Mutating an antibody Fv against an archaeal Smr/MutS family protein

This site on an archaeal Smr/MutS family protein asks a binder to cover nonpolar side chains while satisfying nearby charges and backbone polar groups. A helix presents leucine and tyrosine between an arginine and an aspartate, and a neighboring loop offers threonine and phenylalanine, flanked by further arginines. All structures here are modeled, so every effect on binding is a prediction rather than a measurement.

Target sequence: MTQRPVIDVHGMTREEAVRTIRANLLAFYDMGFPEVHIIHGKGQGILRDTVRDLLRATTFVRKARSGRPNEGGSGVTVAVFS

Starting Fv: VH: EVQLVESGGGLVQPGKSLKLSCEASGFTFRDHVMHWVRQAPGRGLESVAYIRGESDEQKYADAVKGRFTVSRDNAKNLLFLQMNILKSEDTAMYYCARLPGKRSYWGQGTMVTVSS VL: DIQMTQSPSSLPASLGDRVTINCQASQDIFNGLNWYQQKPGKAPKLLIYYASKLKDGVPSRFSGSGSGRDSSFTISSLESEDIGSYYCQQVLLLPLTFGPGTKLEIK

Structure prediction before any mutation:
């Protein structure tokens, strides 16, 4: 499988990003994907930290990790589903 | 098939301790957030505690904070609830659960009665 | 934490009736909601997950709908085996939280 699901929230406010992730994360989990890639950007880390906090609170997320170099590095957080 | 089997319940006096266990089988235990949920007689369901798969986060209901400790042994597929300083209001059926979603599973429960 | 409310708390109904139970969340939970049936002395049984999806083996007379803050659960034609308590549960964010329950009685 070459396709990976992505939620792109870079450039959004914290509130917009949270809303967008909540709206899409459950749908990807329901579809059976093992993970989703969340693009938040590198910046000062405010949006990254917001994403990480949201994922730790999400019941069906097993863990969160930074993107690998071929996945966008520190500008991406990967939500690994249960 | 998924199975969750609780044990360790019983009758105890207020102020004493009790440790509950839950043995899991039929799934990759370490991949799942596990929950303890209780139900006092004639009452609704109440979340007590949860623990993430790598034991990297645990959280507790306010009513048990500081008295109860959730832990897990991923090598043995065991979930635990250490209950200290038990009170009469802790009297309930205690369920071990894997939540949420279409693959939610509950054990049969173990009864804890806290009475003089 | 997300608070859940549920109405009615007690619901007497006759066999064959259409029964509806409502559930509300304190914030948007999208379709992150389960419905459980519980018989006395038994563990809760999952009927509906993600607001509207029927778990395998659950009769088609059970259904769920809703998104956002408001959800409903319906039994299209009540049968005697449907007596019990029904709980909604938000399953979007930790800690998971339950509605207070609805006791369904045949009368």
């Amino acid at each position: 499988m070459t396709q990976r699901p992505v939620i792109d929230v870079h450039g959004m406010t914290r509130e917009e990003a949270v809303r967008t992730i909540r709206a899409n994360l459950l749908a990807f989990y329901d579809m059976g994907f093992p993970e989703v890639h969340i693009i938040h950007g590198k910046g000062q880390g405010i949006l990254r930290d917001t994403v990480r906090d949201l994922l730790r609170a999400t019941t069906f997320v097993r863990k969160a990790r930074s993107g690998r170099p071929n996945e966008g590095g520190s500008g991406v957080t990967v939500a690994v589903f249960s | 098939e998924v199975q969750l089997v609780e044990s360790g319940g019983g009758l105890v006096q207020p102020g004493k301790s009790l440790k509950l266990s839950c043995e899991a089988s039929g799934f990759t235990f370490r991949d799942h957030v596990m929950h303890w949920v209780r139900q006092a007689p004639g009452r609704g369901l109440e979340s007590v505690a949860y623990i993430r798969g790598e034991s990297d986060e645990q959280k507790y209901a306010d009513a048990v904070k500081g008295r109860f400790t959730v832990s897990r042994d991923n090598a043995k597929n065991l979930l635990f609830l250490q209950m200290n300083i038990l009170k009469s209001e802790d009297t309930a059926m205690y369920y071990c659960a894997r939540l949420p979603g279409k693959r939610s599973y509950w054990g049969q429960g173990t009864m804890v009665t806290v009475s003089s | 934490d997300i608070q859940m409310t549920q109405s009615p708390s007690s619901l007497p109904a006759s066999l064959g009736d259409r029964v509806t139970i409502n559930c509300q969340a304190s914030q948007d939970i999208f379709n992150g909601l389960n419905w459980y049936q519980q018989k006395p002395g038994k563990a809760p049984k999952l009927l509906i997950y993600y607001a509207s999806k029927l778990k395998d083996g659950v009769p088609s007379r059970f259904s769920g709908s809703g998104s956002g803050r408001d959800s409903s659960f319906t039994i299209s034609s009540l049968e005697s085996e449907d007596i019990g308590s029904y709980y909604c549960q938000q399953v979007l964010l930790l800690p998971l939280t339950f509605g207070p329950g609805t006791k369904l009685e045949i009368k």

The prefixes H: and L: mark the binder's heavy and light chains, and unprefixed residues belong to the target. Numbering is sequential along each chain.

Design 1. H:E57Q replaces a CDR-H2 glutamate that forms a salt bridge with R56. On this prediction, the mutation would make binding weaker than in the starting design, which is kept. The model cannot place the mutant reliably. Glutamine has similar reach but no charge, so the lost attraction to R56 is the likely cause.

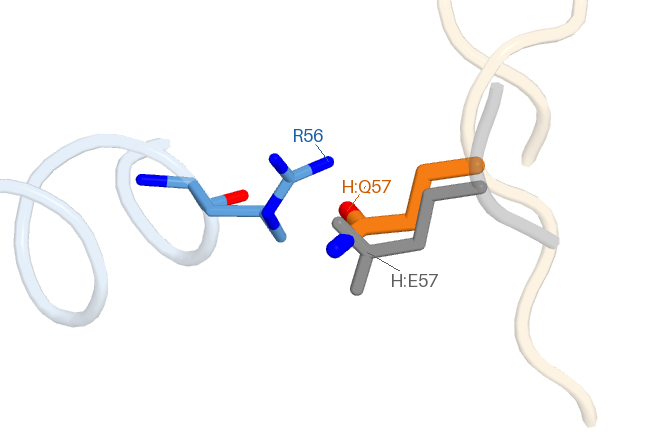
H:E57Q beside R56, with the old side chain in gray, the new one in orange and target residues in blue. The close-ups each come from a single predicted structure, whose polar contacts are dashed; the description keeps to bonds found in a majority of the models.

Design 2. L:F30Y + L:Y50G changes a CDR-L1 ring that rests on R22 and A23 and a CDR-L2 ring that lies against L26, Y29 and D30. The computed call is unfavorable, and the starting design stays. The new contacts are uncertain. Glycine removes a broad packing surface, which may matter more than the added hydroxyl, but neither mutation is tested alone.

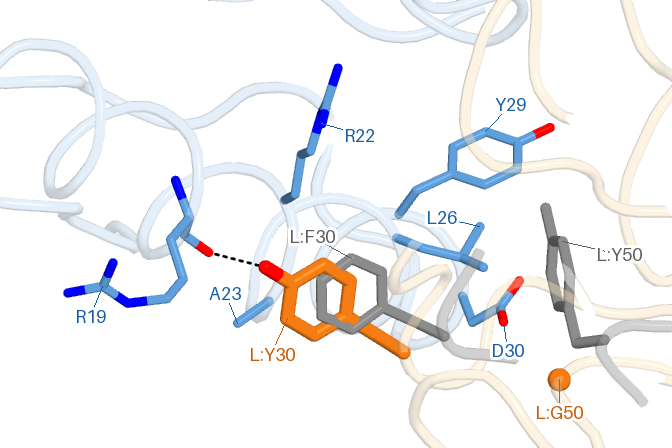
L:F30Y + L:Y50G with R19, R22, A23, L26, Y29 and D30.

Design 3. H:D56R + L:L94Q alters an aspartate that pairs with R56 and a CDR-L3 leucine that packs against A57 and T59, its backbone bonded to A57. The pair is predicted to reduce binding and is dropped. No dependable pose emerges. Arginine could repel R56, and glutamine could suit the leucine's packing site poorly.

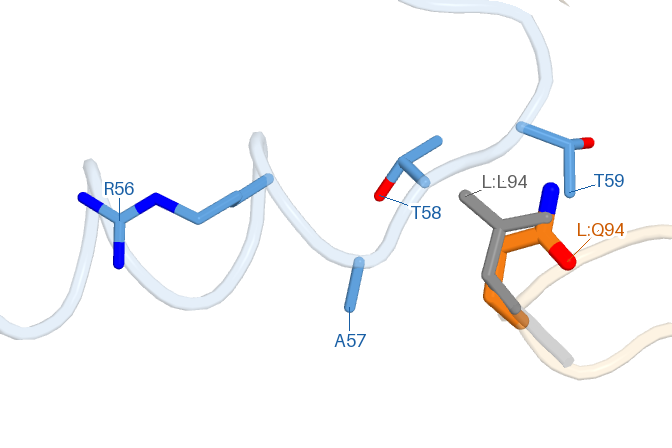
L:L94Q with R56, A57, T58 and T59.

Design 4. L:Y50F + L:L96F modifies the tyrosine over L26, Y29 and D30 and a CDR-L3 leucine that contacts T59. When the pair is introduced into the best design so far, predicted binding weakens, so neither mutation is kept. The binding geometry is unresolved. Possible causes are the missing hydroxyl near D30 and a ring too bulky for the space beside T59.

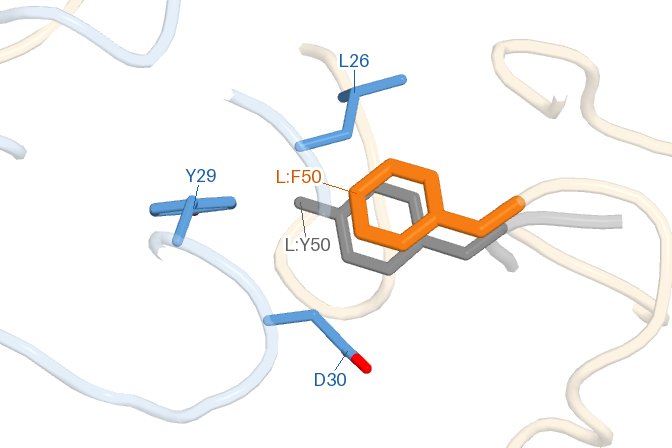
L:Y50F with L26, Y29 and D30.

Design 5. L:Y50P + L:L94P replaces the same tyrosine and the leucine that meets A57 and T59. According to the structural model, this decreases binding, and the starting design stands. The complex is too uncertain to assign contacts. Proline restricts loop shape and has no backbone NH, so it could disrupt the bond from L:L94 to A57, while the tyrosine's packing surface is also lost.

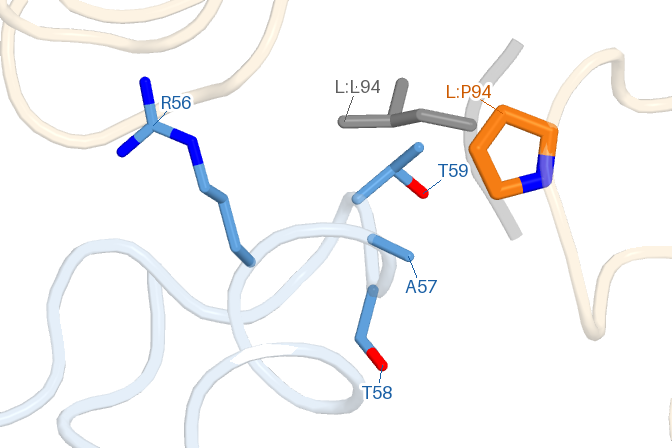
L:L94P with R56, A57, T58 and T59.

Design 6. H:D31S changes a CDR-H1 aspartate that packs and forms a salt bridge with R62, and also makes a backbone hydrogen bond to S82. In this model, the binder appears worse at binding, and the mutation is discarded. Its placement is unclear, but a short, neutral serine would probably hold R62 less well.

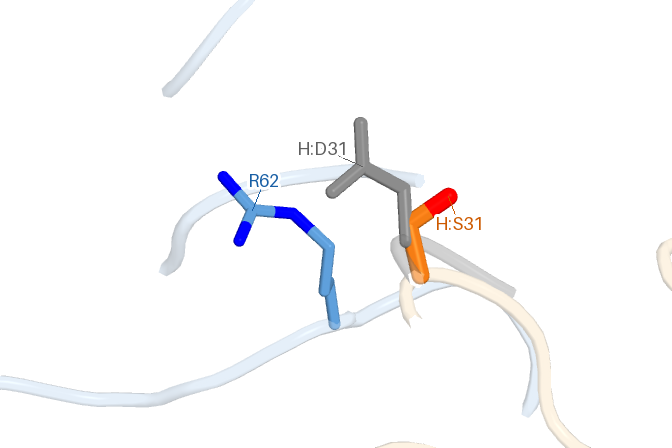
H:D31S beside R62.

Design 7. H:E57D shortens the glutamate paired with R56. On this prediction, binding would be about the same, and the starting design is retained. No trustworthy pose shows whether the salt bridge survives. Set against H:E57Q, the result suggests that charge matters more than length here.

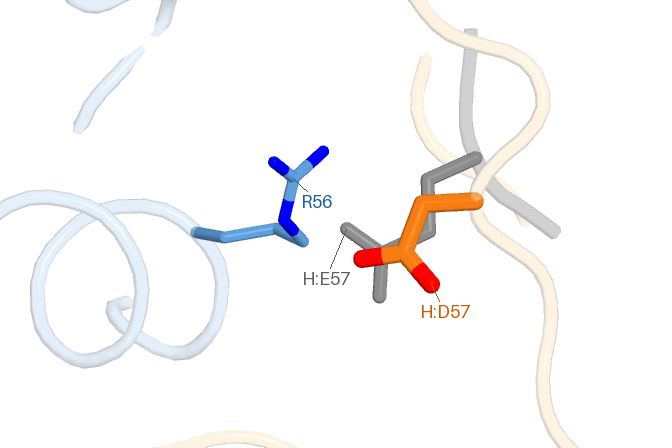
H:E57D beside R56.

Design 8. H:G101V adds a side chain at a CDR-H3 position with no steady target contact. The computed call is strongly favorable, and this becomes the best design so far. The valine packs against Y29. Neighboring H:K102 gains a salt bridge and a hydrogen bond to D30, and L:L93 reaches R22. Meanwhile, H:P100 leaves T59, L:N31 leaves L26, and H:D56 loses its backbone hydrogen bond to R56. Valine probably fills unused nonpolar space and may steady the loop so that the lysine faces D30.

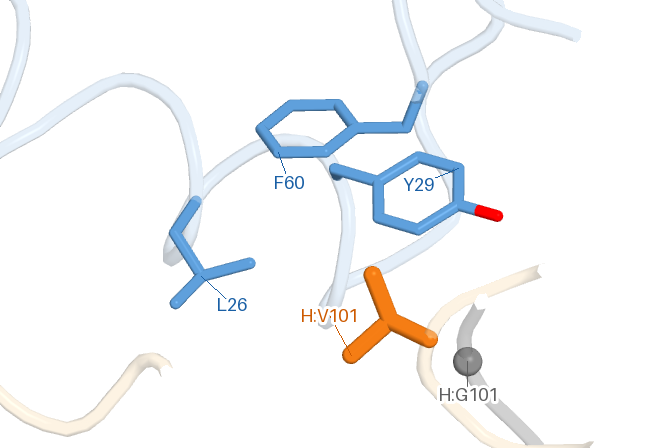
H:G101V with L26, Y29 and F60.

Design 9. L:K53R exchanges the CDR-L2 lysine that forms a salt bridge with D30. The mutation is predicted to enhance binding and is carried forward alongside H:G101V. Arginine keeps the same salt bridge, so the contacts alone do not explain the gain. Its flat guanidinium group may meet the carboxylate with better geometry.

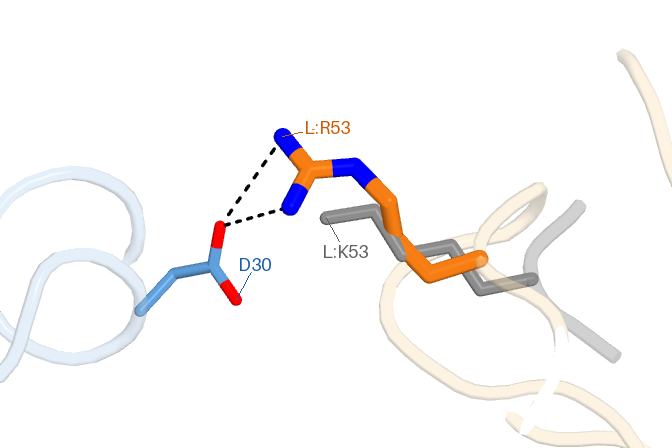
L:K53R beside D30.

Design 10. L:F30I + L:L96F replaces the ring on R22 and A23 and the leucine against T59. When these enter the best design so far, predicted binding is greatly weakened, and both are rejected. The model settles on no convincing arrangement. L:L96F also features in the unfavorable design 4, consistent with crowding near T59, although losing the L:F30 ring could be equally responsible.

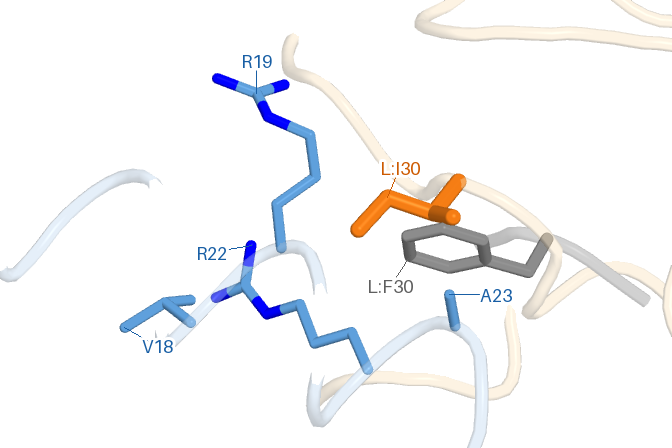
L:F30I with V18, R19, R22 and A23.

Design 11. L:F30I + L:Y50W changes the ring on R22 and A23 together with the tyrosine, which now contacts L26 and D30. According to the structural model, binding decreases sharply, so design 9 remains the reference. Isoleucine retains R22 but loses A23. Tryptophan packs against L26, Y29 and F60 and hydrogen-bonds to D30, yet this wider reach does not rescue the pair. The shared L:F30I mutation in designs 10 and 11 suggests that a flat ring suits that position, though neither isolates it.

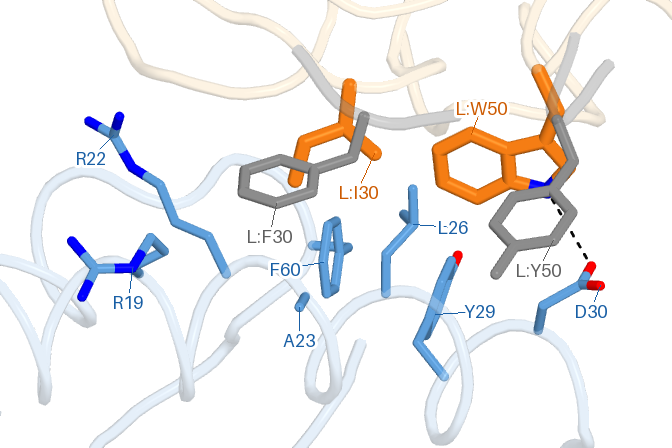
L:F30I + L:Y50W with R19, R22, A23, L26, Y29, D30 and F60.

Design 12. L:G32S + L:V91A alters a CDR-L1 glycine that grazes L26 and a CDR-L3 valine now only lightly touching T59 and F60. In this model, the binder appears much worse at binding, and neither mutation is retained. Serine still only brushes L26, while alanine keeps a faint contact with T59 and loses F60. These small shifts explain little. A hydroxyl beside L26 may be costly, or the valine may be needed to support its loop.

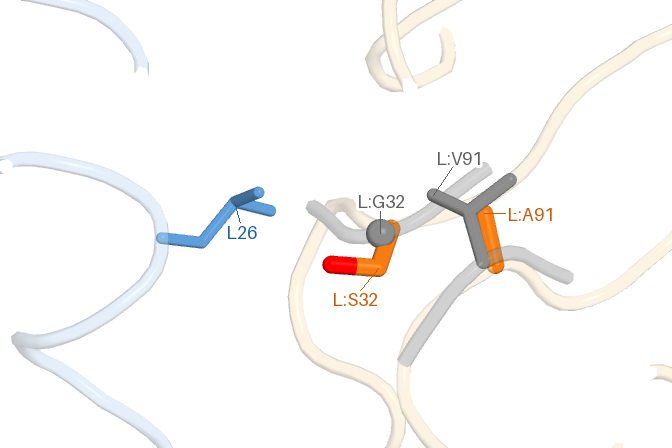
L:G32S + L:V91A near L26.

Design 13. H:E54D shortens a CDR-H2 glutamate that makes no consistent contact with the target. On this prediction, binding would be far weaker, and the glutamate stays. Aspartate makes no lasting contact either, so the interface does not account for the result. An effect on the loop carrying H:R52 and H:E57 is one possibility.

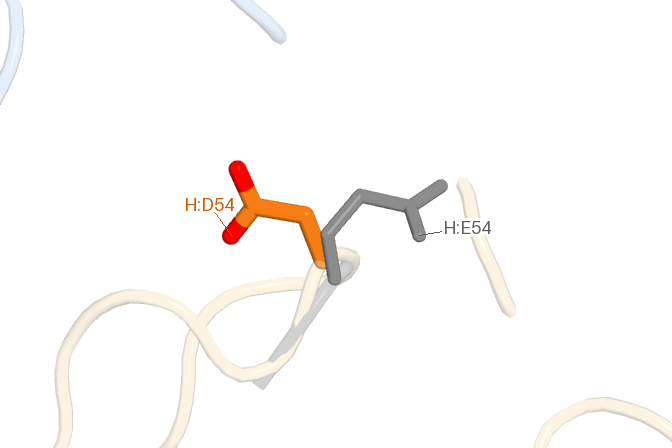
H:E54D, with no target residue close enough to be drawn.

Design 14. H:R52T replaces a CDR-H2 arginine that packs against R56 and hydrogen-bonds to the backbone of R56 and V61. The computed call is strongly unfavorable, leaving design 9 in place. The mutant has no well-defined pose. Threonine probably lacks both the reach and the array of donors with which arginine engages backbone carbonyls.

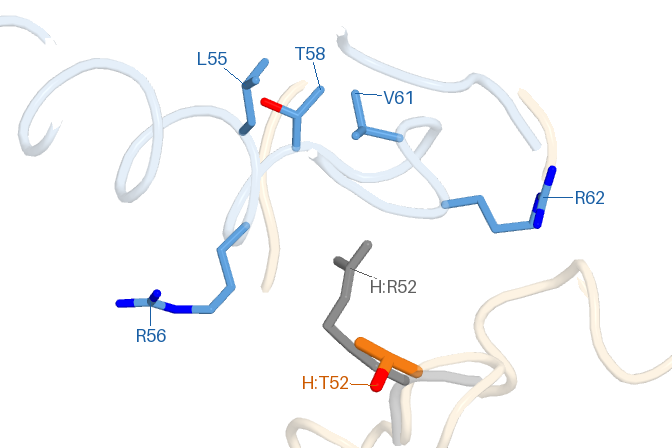
H:R52T with L55, R56, T58, V61 and R62.

Design 15. L:G32A + L:L96V changes the glycine at the edge of L26 and the leucine packed against T59. The pair is predicted to enhance binding and joins the best design so far. Alanine only skims L26, and valine eases away from T59. However, H:V101 now reaches F60, and L:V91 and L:L92 regain backbone hydrogen bonds to T59 seen in the starting design, while H:D31 loses its bond to S82. The smaller L:V96 may let CDR-L3 settle closer, which would fit the results with L:L96F, but the credit cannot be divided between the mutations.

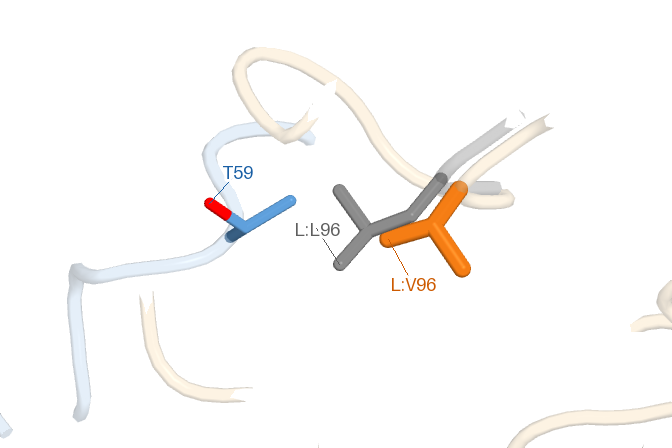
L:L96V beside T59.

Design 16. L:L92F + L:L93F replaces adjacent CDR-L3 leucines, the first bonded to T59 through its backbone and the second packed against R22 and A57. When the pair is introduced, predicted binding improves, and both are kept. L:F92 maintains backbone bonding with T59 and adds packing against R22, L26 and F60. L:F93 stays on R22 but gives up A57. The ring of L:F92, spanning helix and loop, is a plausible source of the gain, although it is not tested alone.

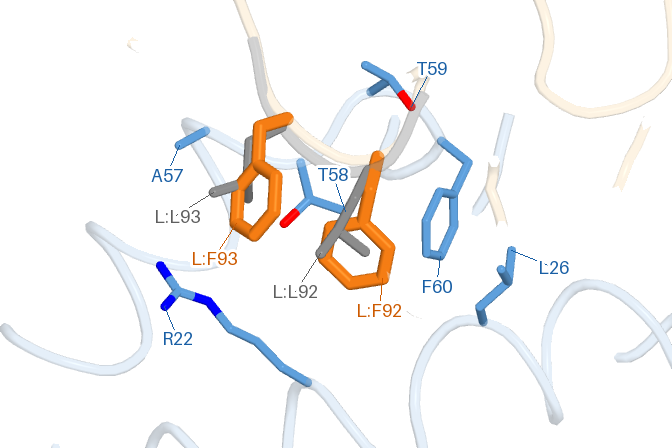
L:L92F + L:L93F with R22, L26, A57, T58, T59 and F60.

The best design overall is design 16, which carries H:G101V + L:G32A + L:K53R + L:L92F + L:L93F + L:L96V. Its interface is modeled with confidence, and it is predicted to bind far better than the start.

Final Fv: VH: EVQLVESGGGLVQPGKSLKLSCEASGFTFRDHVMHWVRQAPGRGLESVAYIRGESDEQKYADAVKGRFTVSRDNAKNLLFLQMNILKSEDTAMYYCARLPVKRSYWGQGTMVTVSS VL: DIQMTQSPSSLPASLGDRVTINCQASQDIFNALNWYQQKPGKAPKLLIYYASRLKDGVPSRFSGSGSGRDSSFTISSLESEDIGSYYCQQVFFLPVTFGPGTKLEIK

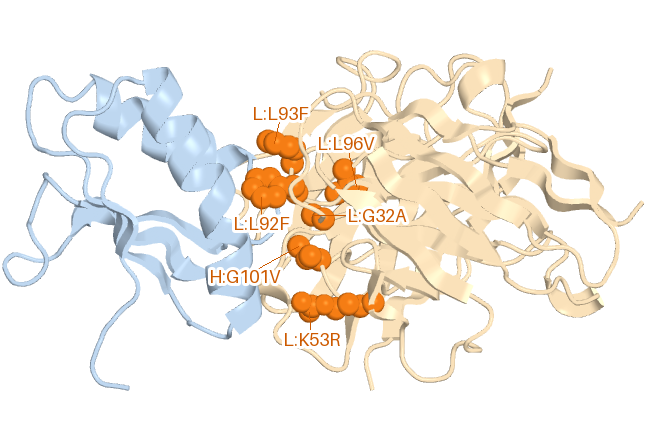
The whole final complex, with the target in pale blue, the binder in pale orange and side chains that differ from the start as orange spheres.

Against this target, the predictions favor nonpolar cover for L26, Y29 and F60, supplied by H:V101, L:F92 and L:Y50, with aromatic rings at L:F30, L:F92 and L:F93 lying against R22. Around that patch, they favor complementary charges: L:R53 and H:K102 at D30, an acid at H:E57 facing R56, and H:D31 beside R62, although that last contact ends as packing alone. The stretch from L55 to V61 calls for backbone partners, namely the long donor side chain of H:R52 and the main chain of L:V91, L:F92 and L:L94. Modest nonpolar side chains appear to suit L:A32 and L:V96.

The predictions argue against neutralizing H:D31 or H:E57 and against shortening H:R52 or H:E54. On weaker evidence from paired mutations, they also disfavor removing the ring of L:F30, replacing L:Y50, enlarging L:V96, trimming L:V91, and putting serine at L:A32, a positive charge at H:D56, or proline or glutamine at L:L94.